The starting design is an antibody Fv modelled against a DUF4829 domain-containing protein from Flavobacterium. Its first two heavy-chain loops face a mixed acidic and hydrophobic patch, while CDR-H3 and the light chain sit against the target's C-terminal stretch and a neighbouring helix.

Target sequence: MKYILITLLPILILFSSCKDQTKNNHFDITPEKIDFEKEIMNDIFLKIVDTVSFKQMYLPSPKHTEKSTEAQDTIKRVIMVDSVYAVDNELINQLEEFYDTKITLPNNKPGYKFDYKIYSENKTYNFIEASEAKLDSIWNVNPNNVNGIIYFSRIQFDDNIKFGALSVGFGAGPKAGRGFIIFIKLKNNKWVIDKVTSIWVS

Starting design: VH: QVQLVQSGSELKKPGASVKVSCKASGYNLYRRPMHWVRQAPGQGLEWMGWIFLLELGITYADDFKGRFVFSLDTSVSTAYLQISSLKAEDTAVYYCARSSHIPQAFLYWGQGTLVTVSS VL: DIVMTQSPLSLPVTPGEPASISCKSSQSFLSEDLVKYFLAWYLQKPGQSPQLLIYWASKRYSGVPDRFSGSGSGTDFTLKISRVEAEDVGVYYCKQDYKEHAFGQGTKLEIK

Folding the sequences together gives this model.
Amino acid sequence: MKYILITLLPILILFSSCKDQTKNNHFDITPEKIDFEKEIMNDIFLKIVDTVSFKQMYLPSPKHTEKSTEAQDTIKRVIMVDSVYAVDNELINQLEEFYDTKITLPNNKPGYKFDYKIYSENKTYNFIEASEAKLDSIWNVNPNNVNGIIYFSRIQFDDNIKFGALSVGFGAGPKAGRGFIIFIKLKNNKWVIDKVTSIWVS
Amino acid sequence: QVQLVQSGSELKKPGASVKVSCKASGYNLYRRPMHWVRQAPGQGLEWMGWIFLLELGITYADDFKGRFVFSLDTSVSTAYLQISSLKAEDTAVYYCARSSHIPQAFLYWGQGTLVTVSS
Amino acid sequence: DIVMTQSPLSLPVTPGEPASISCKSSQSFLSEDLVKYFLAWYLQKPGQSPQLLIYWASKRYSGVPDRFSGSGSGTDFTLKISRVEAEDVGVYYCKQDYKEHAFGQGTKLEIK
């Protein structure tokens, strides 16, 4: 969880010990802050994908009577992963309402490029990068047999960092998309999904 | 903050074409659908359809299939509505509109573009 | 083929009095988790673009005064204004946004 931060802190303190008191606001140890949300995604990302990409949510079922065939179930699903987008005010309002709390520490960080490659060892999904060039040719040319695209926000936490929320969109094909808010909580020093709620259908 | 700025008013003759632009700022154009809404003079709002790059989706409401074409240019964050073979009944204000990532309701609206079709 | 029916279509109101607008949908669109109706309310003031008031039938958008409230379930929805003010003049639209989108006809609110 935070062992890397503990290990790095003594070294950074040694270098910071010569700074005067007027530079306390210049203490910028960004690696610990940047990695916080990414470490949480190690606990929950694949569970999020499992949840939002569940095929039965996106199907008119009649054409899938052959889905029980073993051969189709052995092929990994190709999922495009888009960049993470910033938190908006309505996500903060939803977190406040769900956990009956007040948020005074909004996540104002910009979006970032998600490192999907660290999940390459899973048995179910083949993740590839979503890019504007690929989006111009996605689905209809199907060069990588793409089965869906996922995009999600940064995490908004409560002030005590025990609860959080993110929004997630998943597109399974033309006119087959859904949006969700996923509420997460810290349980036994591990982040778990607490609630998934549907917020739009395309 | 998302802002939608549309091109200026147009005066056209029947049979001509028009292309209305809607430039988005604040968010990437392809991550939420762009909707188009028509309002004829003195009339209510009419949903025309949407374009959504992430789902490779263009949906036209039934009354807008044919002469109405939505497109995107992501390099300049601009959505377009093209109307061909203009008719007098196409005279209206045309709005672009967009949701955020949480509600699908239209939070962001362009200022509207008046298209007038008259002989 | 979603039809949204508003009533009344014209609503003259004395300032300070309440107002109520009904919206009926030809179909019910409850979210799959049975929590939310995909129904929104908009106000279009004279000469302006529409603005969002209410989403998910009852959730007030940020910055909208608390005199506006939405309610309803199934196919029947209501927008209420507890005390009408002069700046509330305009046309109110309900809209359903579950896969297909449709506006109601509009309700023109005027000061008597």
């Amino acid at each position: 969880m935070k062992y890397i931060l503990i290990t790095l802190l003594p070294i950074l303190i040694l270098f910071s010990s010569c700074k005067d008191q007027t530079k306390n606001n210049h203490f910028d140890i960004t690696p610990e802050k940047i990695d916080f949300e990414k470490e949480i995604m190690n606990d929950i990302f694949l569970k999020i994908v499992d949840t939002v990409s569940f095929k039965q949510m996106y199907l008119p079922s009649p054409k899938h009577t052959e889905k029980s065939t073993e051969a189709q179930d052995t092929i990994k699903r190709v999922i495009m992963v888009d960049s993470v987008y910033a938190v908006d005010n309505e996500l903060i309002n939803q977190l406040e309402e769900f956990y009956d709390t007040k948020i005074t520490l909004p996540n104002n960080k910009p979006g970032y490029k998600f490192d999907y490659k660290i999940y390459s060892e899973n048995k179910t999904y083949n993740f590839i990068e979503a890019s504007e060039a690929k989006l111009d040719s996605i689905w209809n040319v199907n060069p990588n047999n793409v089965n869906g695209i996922i995009y999600f926000s940064r995490i908004q936490f409560d002030d005590n960092i025990k609860f959080g929320a993110l929004s997630v969109g998943f597109g399974a094909g033309p006119k087959a998309g859904r949006g969700f808010i996923i509420f997460i909580k810290l349980k036994n020093n591990k982040w778990v999904i607490d609630k998934v709620t549907s917020i739009w259908v395309s | 903050q998302v802002q939608l700025v549309q091109s200026g008013s147009e005066l056209k003759k029947p049979g001509a074409s028009v292309k209305v632009s809607c430039k988005a700022s604040g968010y990437n154009l392809y991550r939420r659908p762009m909707h188009w809404v028509r309002q004829a003079p003195g009339q209510g709002l009419e949903w025309m359809g949407w374009i959504f790059l992430l789902e490779l989706g263009i949906t036209y409401a039934d009354d807008f299939k044919g002469r109405f074409v939505f497109s995107l240019d992501t390099s300049v964050s601009t959505a377009y509505l093209q109307i061909s073979s203009l008719k007098a009944e196409d005279t209206a204000v045309y709005y672009c509109a967009r949701s955020s990532h949480i509600p699908q309701a239209f939070l962001y609206w362009g200022q509207g573009t008046l298209v007038t079709v008259s002989s | 083929d979603i039809v949204m029916t508003q009533s009344p279509l014209s609503l003259p109101v004395t300032p300070g009095e309440p107002a109520s607008i009904s919206c009926k949908s030809s179909q019910s669109f409850l979210s799959e988790d049975l929590v939310k109706y995909f129904l929104a309310w908009y106000l279009q003031k004279p000469g302006q673009s529409p603005q969002l008031l209410i989403y998910w039938a009852s959730k007030r958008y940020s910055g909208v005064p608390d005199r506006f409230s939405g309610s309803g379930s199934g196919t029947d929805f209501t927008l209420k204004i507890s005390r009408v003010e002069a700046e509330d003049v305009g046309v109110y639209y309900c809209k359903q946004d579950y896969k297909e989108h449709a506006f109601g006809q509009g309700t023109k609110l005027e000061i008597k």

Every structure and every effect on binding here is a computational prediction, not a measurement. Numbering is sequential along each chain, and numbered residues without a heavy-chain or light-chain label belong to the target. Each mutant is built on, and compared with, the best design so far, called the reference.

The first mutant is heavy-chain Y30R + L54Y with light-chain Y98I. The heavy-chain tyrosine touches Asp82, Glu132 and Leu135, the leucine meets Leu135 and Tyr151, and the light-chain tyrosine rests on Val201. Predicted affinity is flat, so the starting design remains the reference. The arginine forms a salt bridge with Asp82 and the new tyrosine hydrogen-bonds to it, but the isoleucine only grazes Val201. Gains and losses may cancel.

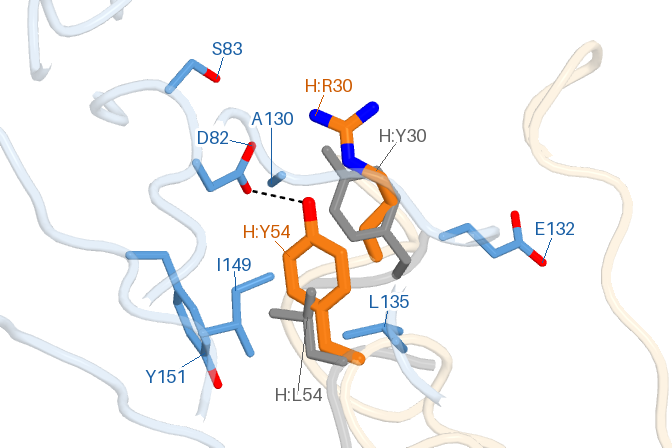
Heavy-chain L54Y + Y30R near Asp82, Glu132 and Tyr151, with old side chains gray, new ones orange and target residues blue. Only one of the repeated predictions is pictured each time, with dashes for its possible hydrogen bonds; the description keeps to bonds found in a majority of the models.

Next comes heavy-chain L54Y + E55L with light-chain D97I. The leucine contacts Leu135 and Tyr151, the glutamate touches Gly171 and hydrogen-bonds to Ser202, and the aspartate brushes Val201. Carrying these swaps, the modelled complex appears far less stable than the reference. The new leucine settles against Ile149, Tyr151, Phe170 and Trp200, while the tyrosine hardly engages and neighbouring contacts disappear. CDR-H2 may be seated less well.

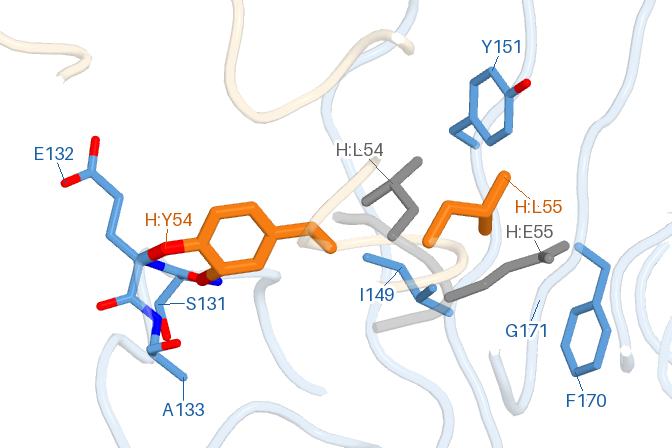
Heavy-chain E55L + L54Y near Ile149, Tyr151 and Phe170.

Heavy-chain Q104R with light-chain D33E replaces a glutamine lying against Trp200 and an aspartate hydrogen-bonded to Thr197 and the Ser198 backbone. Upon these swaps, the complex is predicted to form less readily. The arginine keeps Trp200, but the glutamate finds no lasting partner, and light-chain Glu32 loses its salt bridge to Arg178. An extra methylene can spoil hydrogen-bond geometry despite conserving charge, which may contribute here.

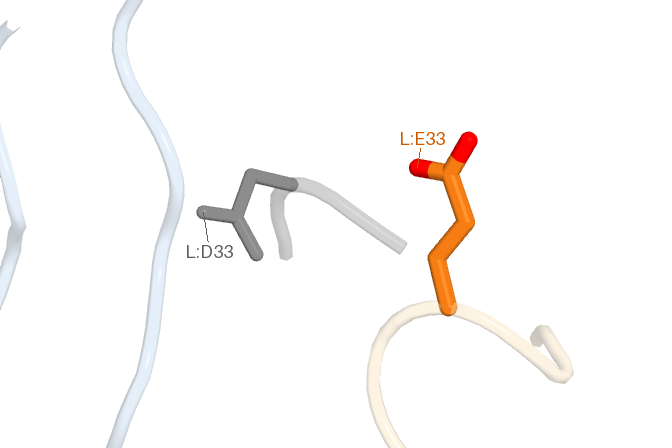
Light-chain D33E, with the old binder overlaid on the new pose.

Light-chain Y55S + K99Y changes a framework tyrosine hydrogen-bonded to Glu90 and a lysine lying along Val201 and Ser202. Predicted affinity is sharply down. The mutant cannot be placed reliably on the target, so contacts offer no explanation.

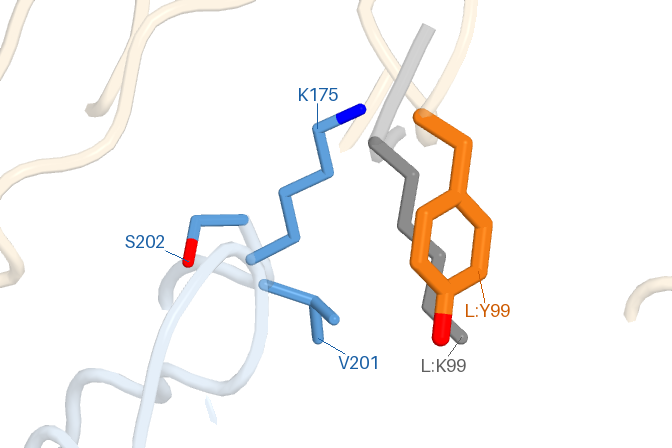
Light-chain K99Y overlaid on the reference pose, near Lys175, Val201 and Ser202.

Heavy-chain W50I with light-chain Y98K replaces a tryptophan that skims Ser202 and the tyrosine on Val201. With this pair, the computed complex appears less stable. The lysine retains Val201, the isoleucine has no steady contact, and CDR-H2 leucines lose contacts with Leu135 and Ile138. The tryptophan might support that loop's shape.

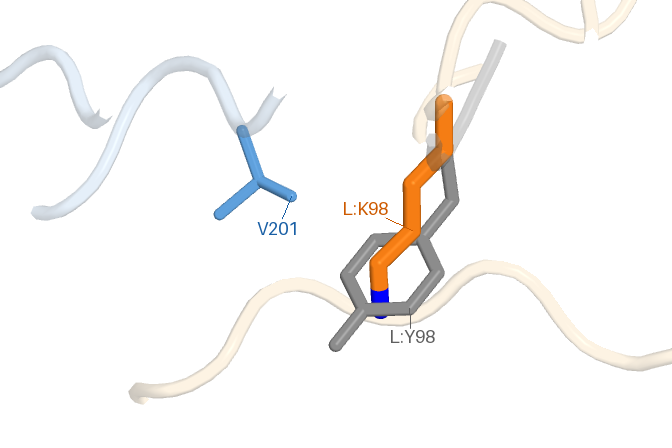
Light-chain Y98K beside Val201.

Heavy-chain Y30V + H101V alters the tyrosine touching Asp82, Glu132 and Leu135, and a histidine resting on Tyr85. The complex is expected to form less readily. Heavy-chain Val101 still meets Tyr85, but heavy-chain Val30 holds nothing, plausibly because valine is short and its side chain cannot hydrogen-bond.

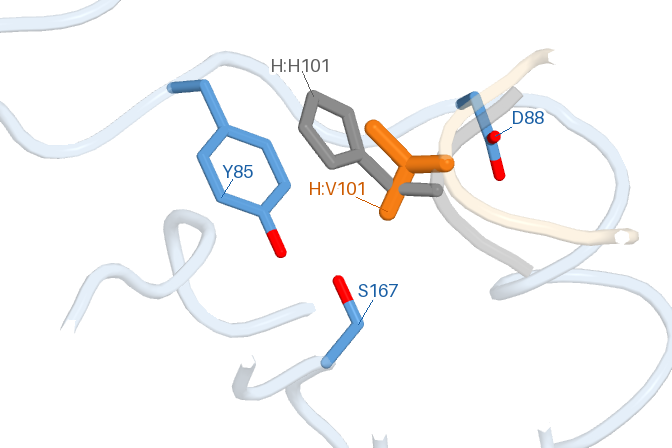
Heavy-chain H101V near Tyr85, Asp88 and Ser167.

In heavy-chain N28E + R31Q + L53R, the outgoing asparagine hydrogen-bonds to Glu132, the arginine pairs with Asp82 and touches Tyr85, and the leucine meets Leu135. Predicted affinity is up, and this mutant becomes the reference. Heavy-chain Arg53 takes over the Asp82 salt bridge and lies against Glu132, the glutamine bonds to the Ser83 backbone, and the glutamate has no stable partner. The positive charge may be better placed for this acidic patch, though no swap is tested alone.

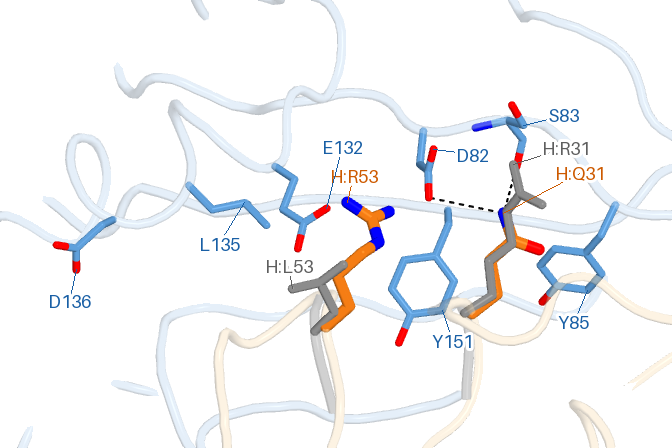
Heavy-chain R31Q + L53R near Asp82, Ser83 and Glu132.

Heavy-chain R32M + L54E with light-chain E32Q replaces an arginine on Trp200, a leucine on Tyr151 and the glutamate paired with Arg178. Carrying these swaps, the modelled complex appears much less stable. No dependable pose emerges, so repulsion between the new glutamate and the acidic patch is only a guess.

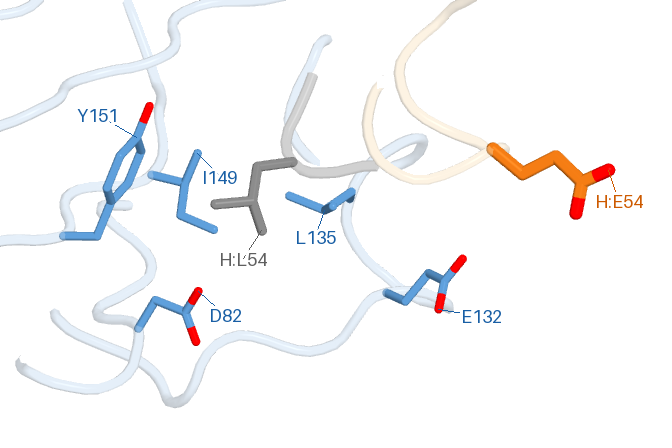
Heavy-chain L54E overlaid on the reference pose, near Asp82, Glu132 and Tyr151.

Heavy-chain I102F with light-chain W56T changes an isoleucine nestled against Glu90, Leu91 and Ile181, and a tryptophan covering Gln94 and Ile199. Upon these swaps, the complex is predicted to form far less readily. Its arrangement is uncertain. Crowding by phenylalanine or a gap left by the tryptophan could each be responsible.

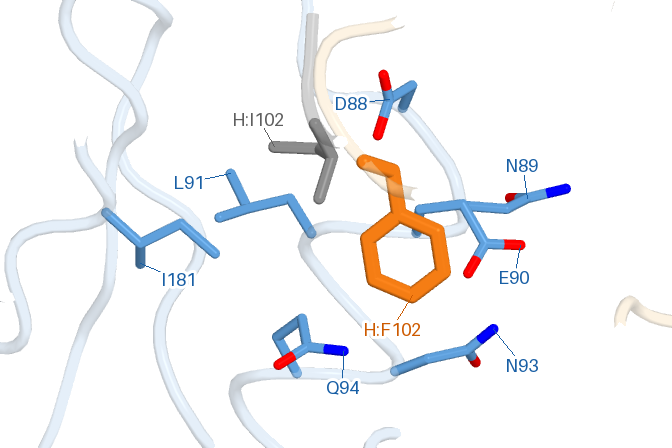
Heavy-chain I102F overlaid on the reference pose, near Glu90, Leu91 and Ile181.

Heavy-chain Y30R + G57S replaces a tyrosine that now only brushes Asp82 and a glycine without steady contact. Predicted affinity rises, and both swaps join the reference. The arginine forms salt bridges with Asp82 and Glu132, the serine meets Pro174, and heavy-chain Arg53 gains a salt bridge to Asp136. Charge complementarity probably helps, although the earlier flat result with heavy-chain Y30R suggests that accompanying residues matter.

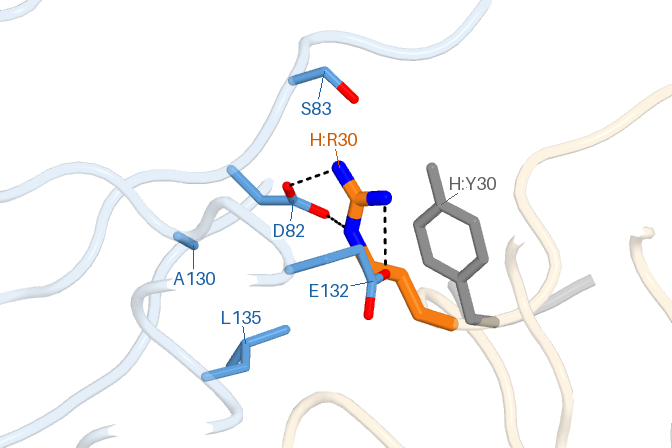
Heavy-chain Y30R near Asp82, Glu132 and Leu135.

Heavy-chain R32Y + H101F with light-chain K59N changes the arginine on Trp200, the histidine on Tyr85 and a lysine paired with Glu97. With these swaps, the computed complex appears less stable. Phenylalanine reaches Tyr85, Tyr151 and Trp200, but the tyrosine and asparagine scarcely touch the target, and heavy-chain Gln31 loses hydrogen bonds. The lost polar contacts may outweigh the added aromatic packing.

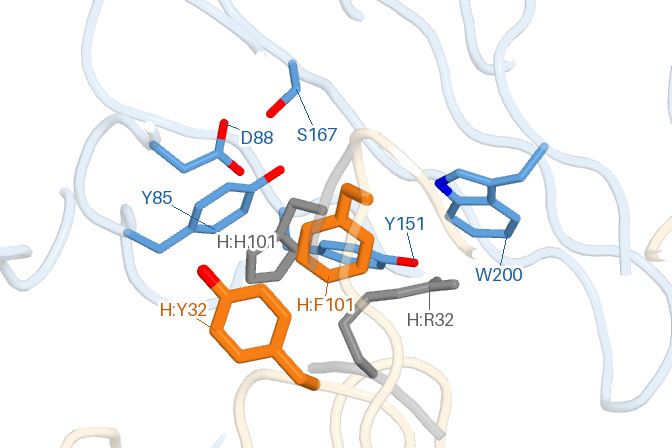
Heavy-chain H101F + R32Y near Tyr85, Tyr151 and Trp200.

Heavy-chain L56G with light-chain E32S removes a leucine lying on Trp139 and the glutamate paired with Arg178. The complex is expected to form about as readily, and the reference stays. Both small residues make only glancing contact, while heavy-chain Glu55 picks up Pro174, Lys175 and the Ala176 backbone, perhaps compensating.

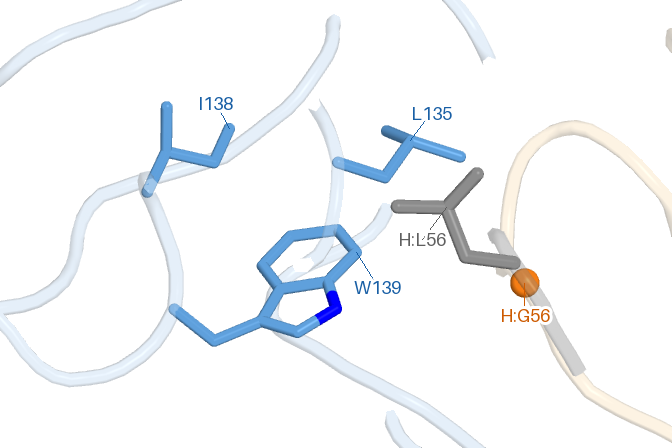
Heavy-chain L56G near Leu135, Ile138 and Trp139.

Heavy-chain L54M with light-chain F38Y alters a leucine now set among Asp82, Leu135, Ile149 and Tyr151, and a phenylalanine against Ile199 and Trp200. Predicted affinity is down. Methionine misses Leu135 and heavy-chain Gln31 loses a bond to Ser83, while tyrosine keeps the phenylalanine's partners. These small differences do not clearly explain the drop.

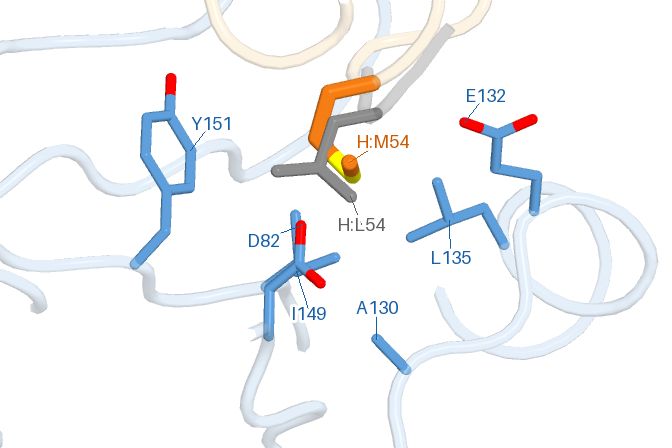
Heavy-chain L54M near Leu135, Ile149 and Tyr151.

Heavy-chain Q104R + A105S with light-chain L34V replaces the glutamine that touches Trp200 and bonds to the Val201 backbone, along with two residues lacking steady contacts. Carrying these swaps, the modelled complex appears less stable. Arginine keeps Trp200 and bonds to Ser202, serine and valine add little, and light-chain Asp33 loses its bonds to Thr197 and Ser198. Both mutants containing heavy-chain Q104R lose those bonds, so the larger side chain may disturb this region, though neither isolates it.

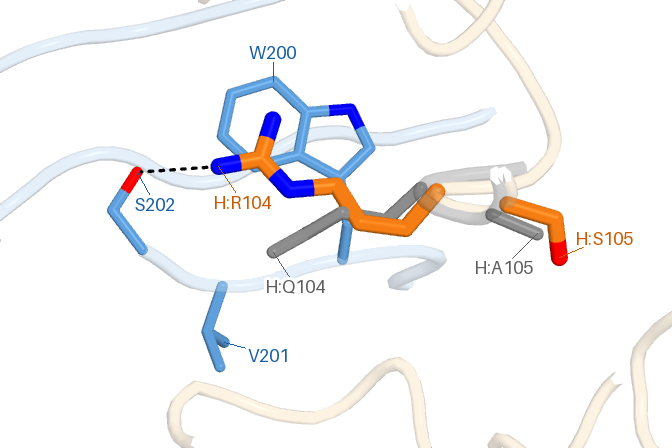
Heavy-chain Q104R + A105S near Trp200, Val201 and Ser202.

Heavy-chain E55L + H101F changes the glutamate bonded to Ser202 and the histidine on Tyr85. Upon these swaps, the complex is predicted to form about as readily, so the reference is unchanged. Leucine meets Gly171 and Pro174, while phenylalanine keeps Tyr85 and bonds through its backbone to Trp200. Heavy-chain Leu56 trades Trp139 for Asp136, and the exchanges seem to balance.

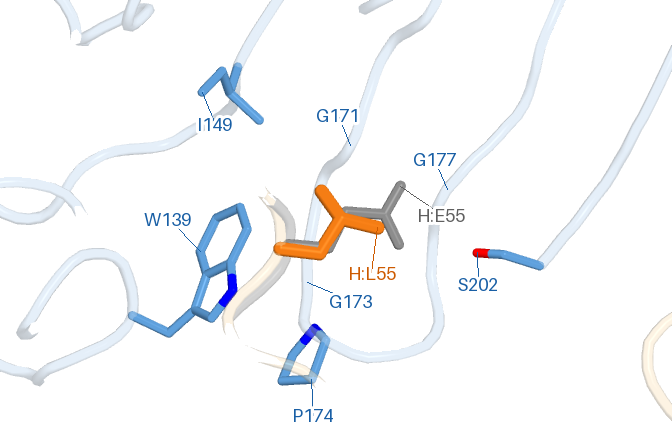
Heavy-chain E55L near Gly171, Pro174 and Ser202.

Heavy-chain E55L + L56N replaces that same glutamate and the leucine on Trp139. Predicted affinity is up, making this the reference. The new leucine rests on Pro174 and bonds through its backbone to Trp139, while asparagine bonds to the backbones of Leu135 and Asp136. Since heavy-chain E55L brings no gain in its other combinations, the asparagine or the pairing probably matters.

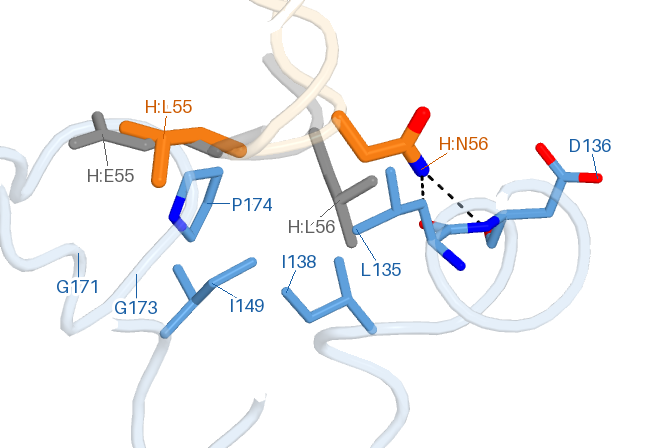
Heavy-chain E55L + L56N near Leu135, Asp136 and Pro174.

Heavy-chain R53S + I102K with light-chain S62K replaces the arginine paired with Glu132 and Asp136, the isoleucine against Glu90, Leu91, Ile181 and Ile199, and a serine bonded to Asn93. With these swaps, the computed complex appears far less stable. Heavy-chain Lys102 pairs with Glu90 and light-chain Lys62 with Glu96, but the new serine holds nothing. The added salt bridges apparently cannot repay the lost hydrophobic packing and arginine contacts.

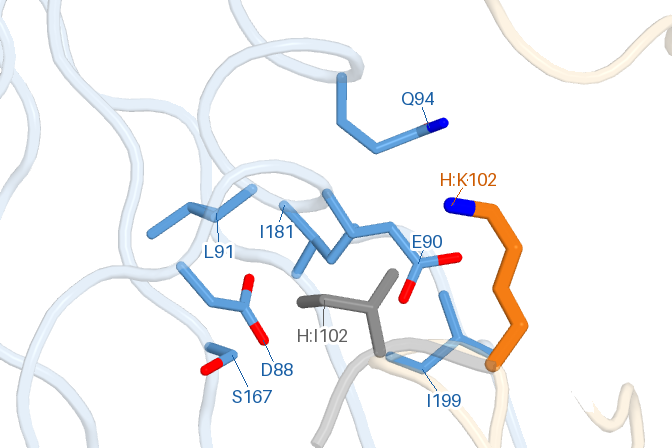
Heavy-chain I102K near Glu90, Leu91, Ile181 and Ile199.

The best design overall carries heavy-chain N28E + Y30R + R31Q + L53R + E55L + L56N + G57S and an unchanged light chain. It is predicted to bind far better than the start, with a confidently modelled interface.

Final design: VH: QVQLVQSGSELKKPGASVKVSCKASGYELRQRPMHWVRQAPGQGLEWMGWIFRLLNSITYADDFKGRFVFSLDTSVSTAYLQISSLKAEDTAVYYCARSSHIPQAFLYWGQGTLVTVSS VL: DIVMTQSPLSLPVTPGEPASISCKSSQSFLSEDLVKYFLAWYLQKPGQSPQLLIYWASKRYSGVPDRFSGSGSGTDFTLKISRVEAEDVGVYYCKQDYKEHAFGQGTKLEIK

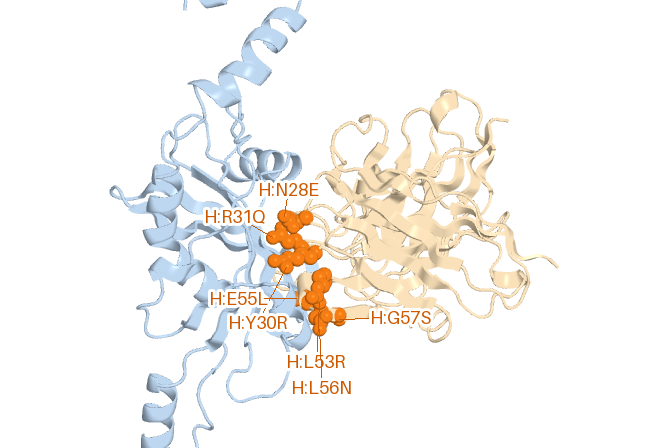
The whole final complex, with the target pale blue, the binder pale orange and side chains that differ from the start as orange spheres.

The predictions favor a binder that meets Asp82, Glu132 and Asp136 with arginines at heavy-chain positions 30 and 53, supported by a hydrogen-bonding heavy-chain Gln31. Alongside them, they favor heavy-chain Leu54 against Leu135, Ile149 and Tyr151, heavy-chain Leu55 and Ser57 against Pro174, and heavy-chain Asn56 to bond with the target's backbone.

Elsewhere they favor keeping the starting contacts: aliphatic heavy-chain Ile102 against Leu91 and Ile181, heavy-chain Arg32 and Gln104 on Trp200, aromatic light-chain Phe38 and Trp56 around Ile199, short light-chain Asp33 at Thr197 and Ser198, and light-chain Lys59 opposite Glu97. They argue against charge or extra bulk at heavy-chain position 102, an acid at heavy-chain position 54, arginine at heavy-chain position 104, and small side chains at heavy-chain positions 30 and 53. Because every mutant combines swaps, these preferences for single positions remain inferences.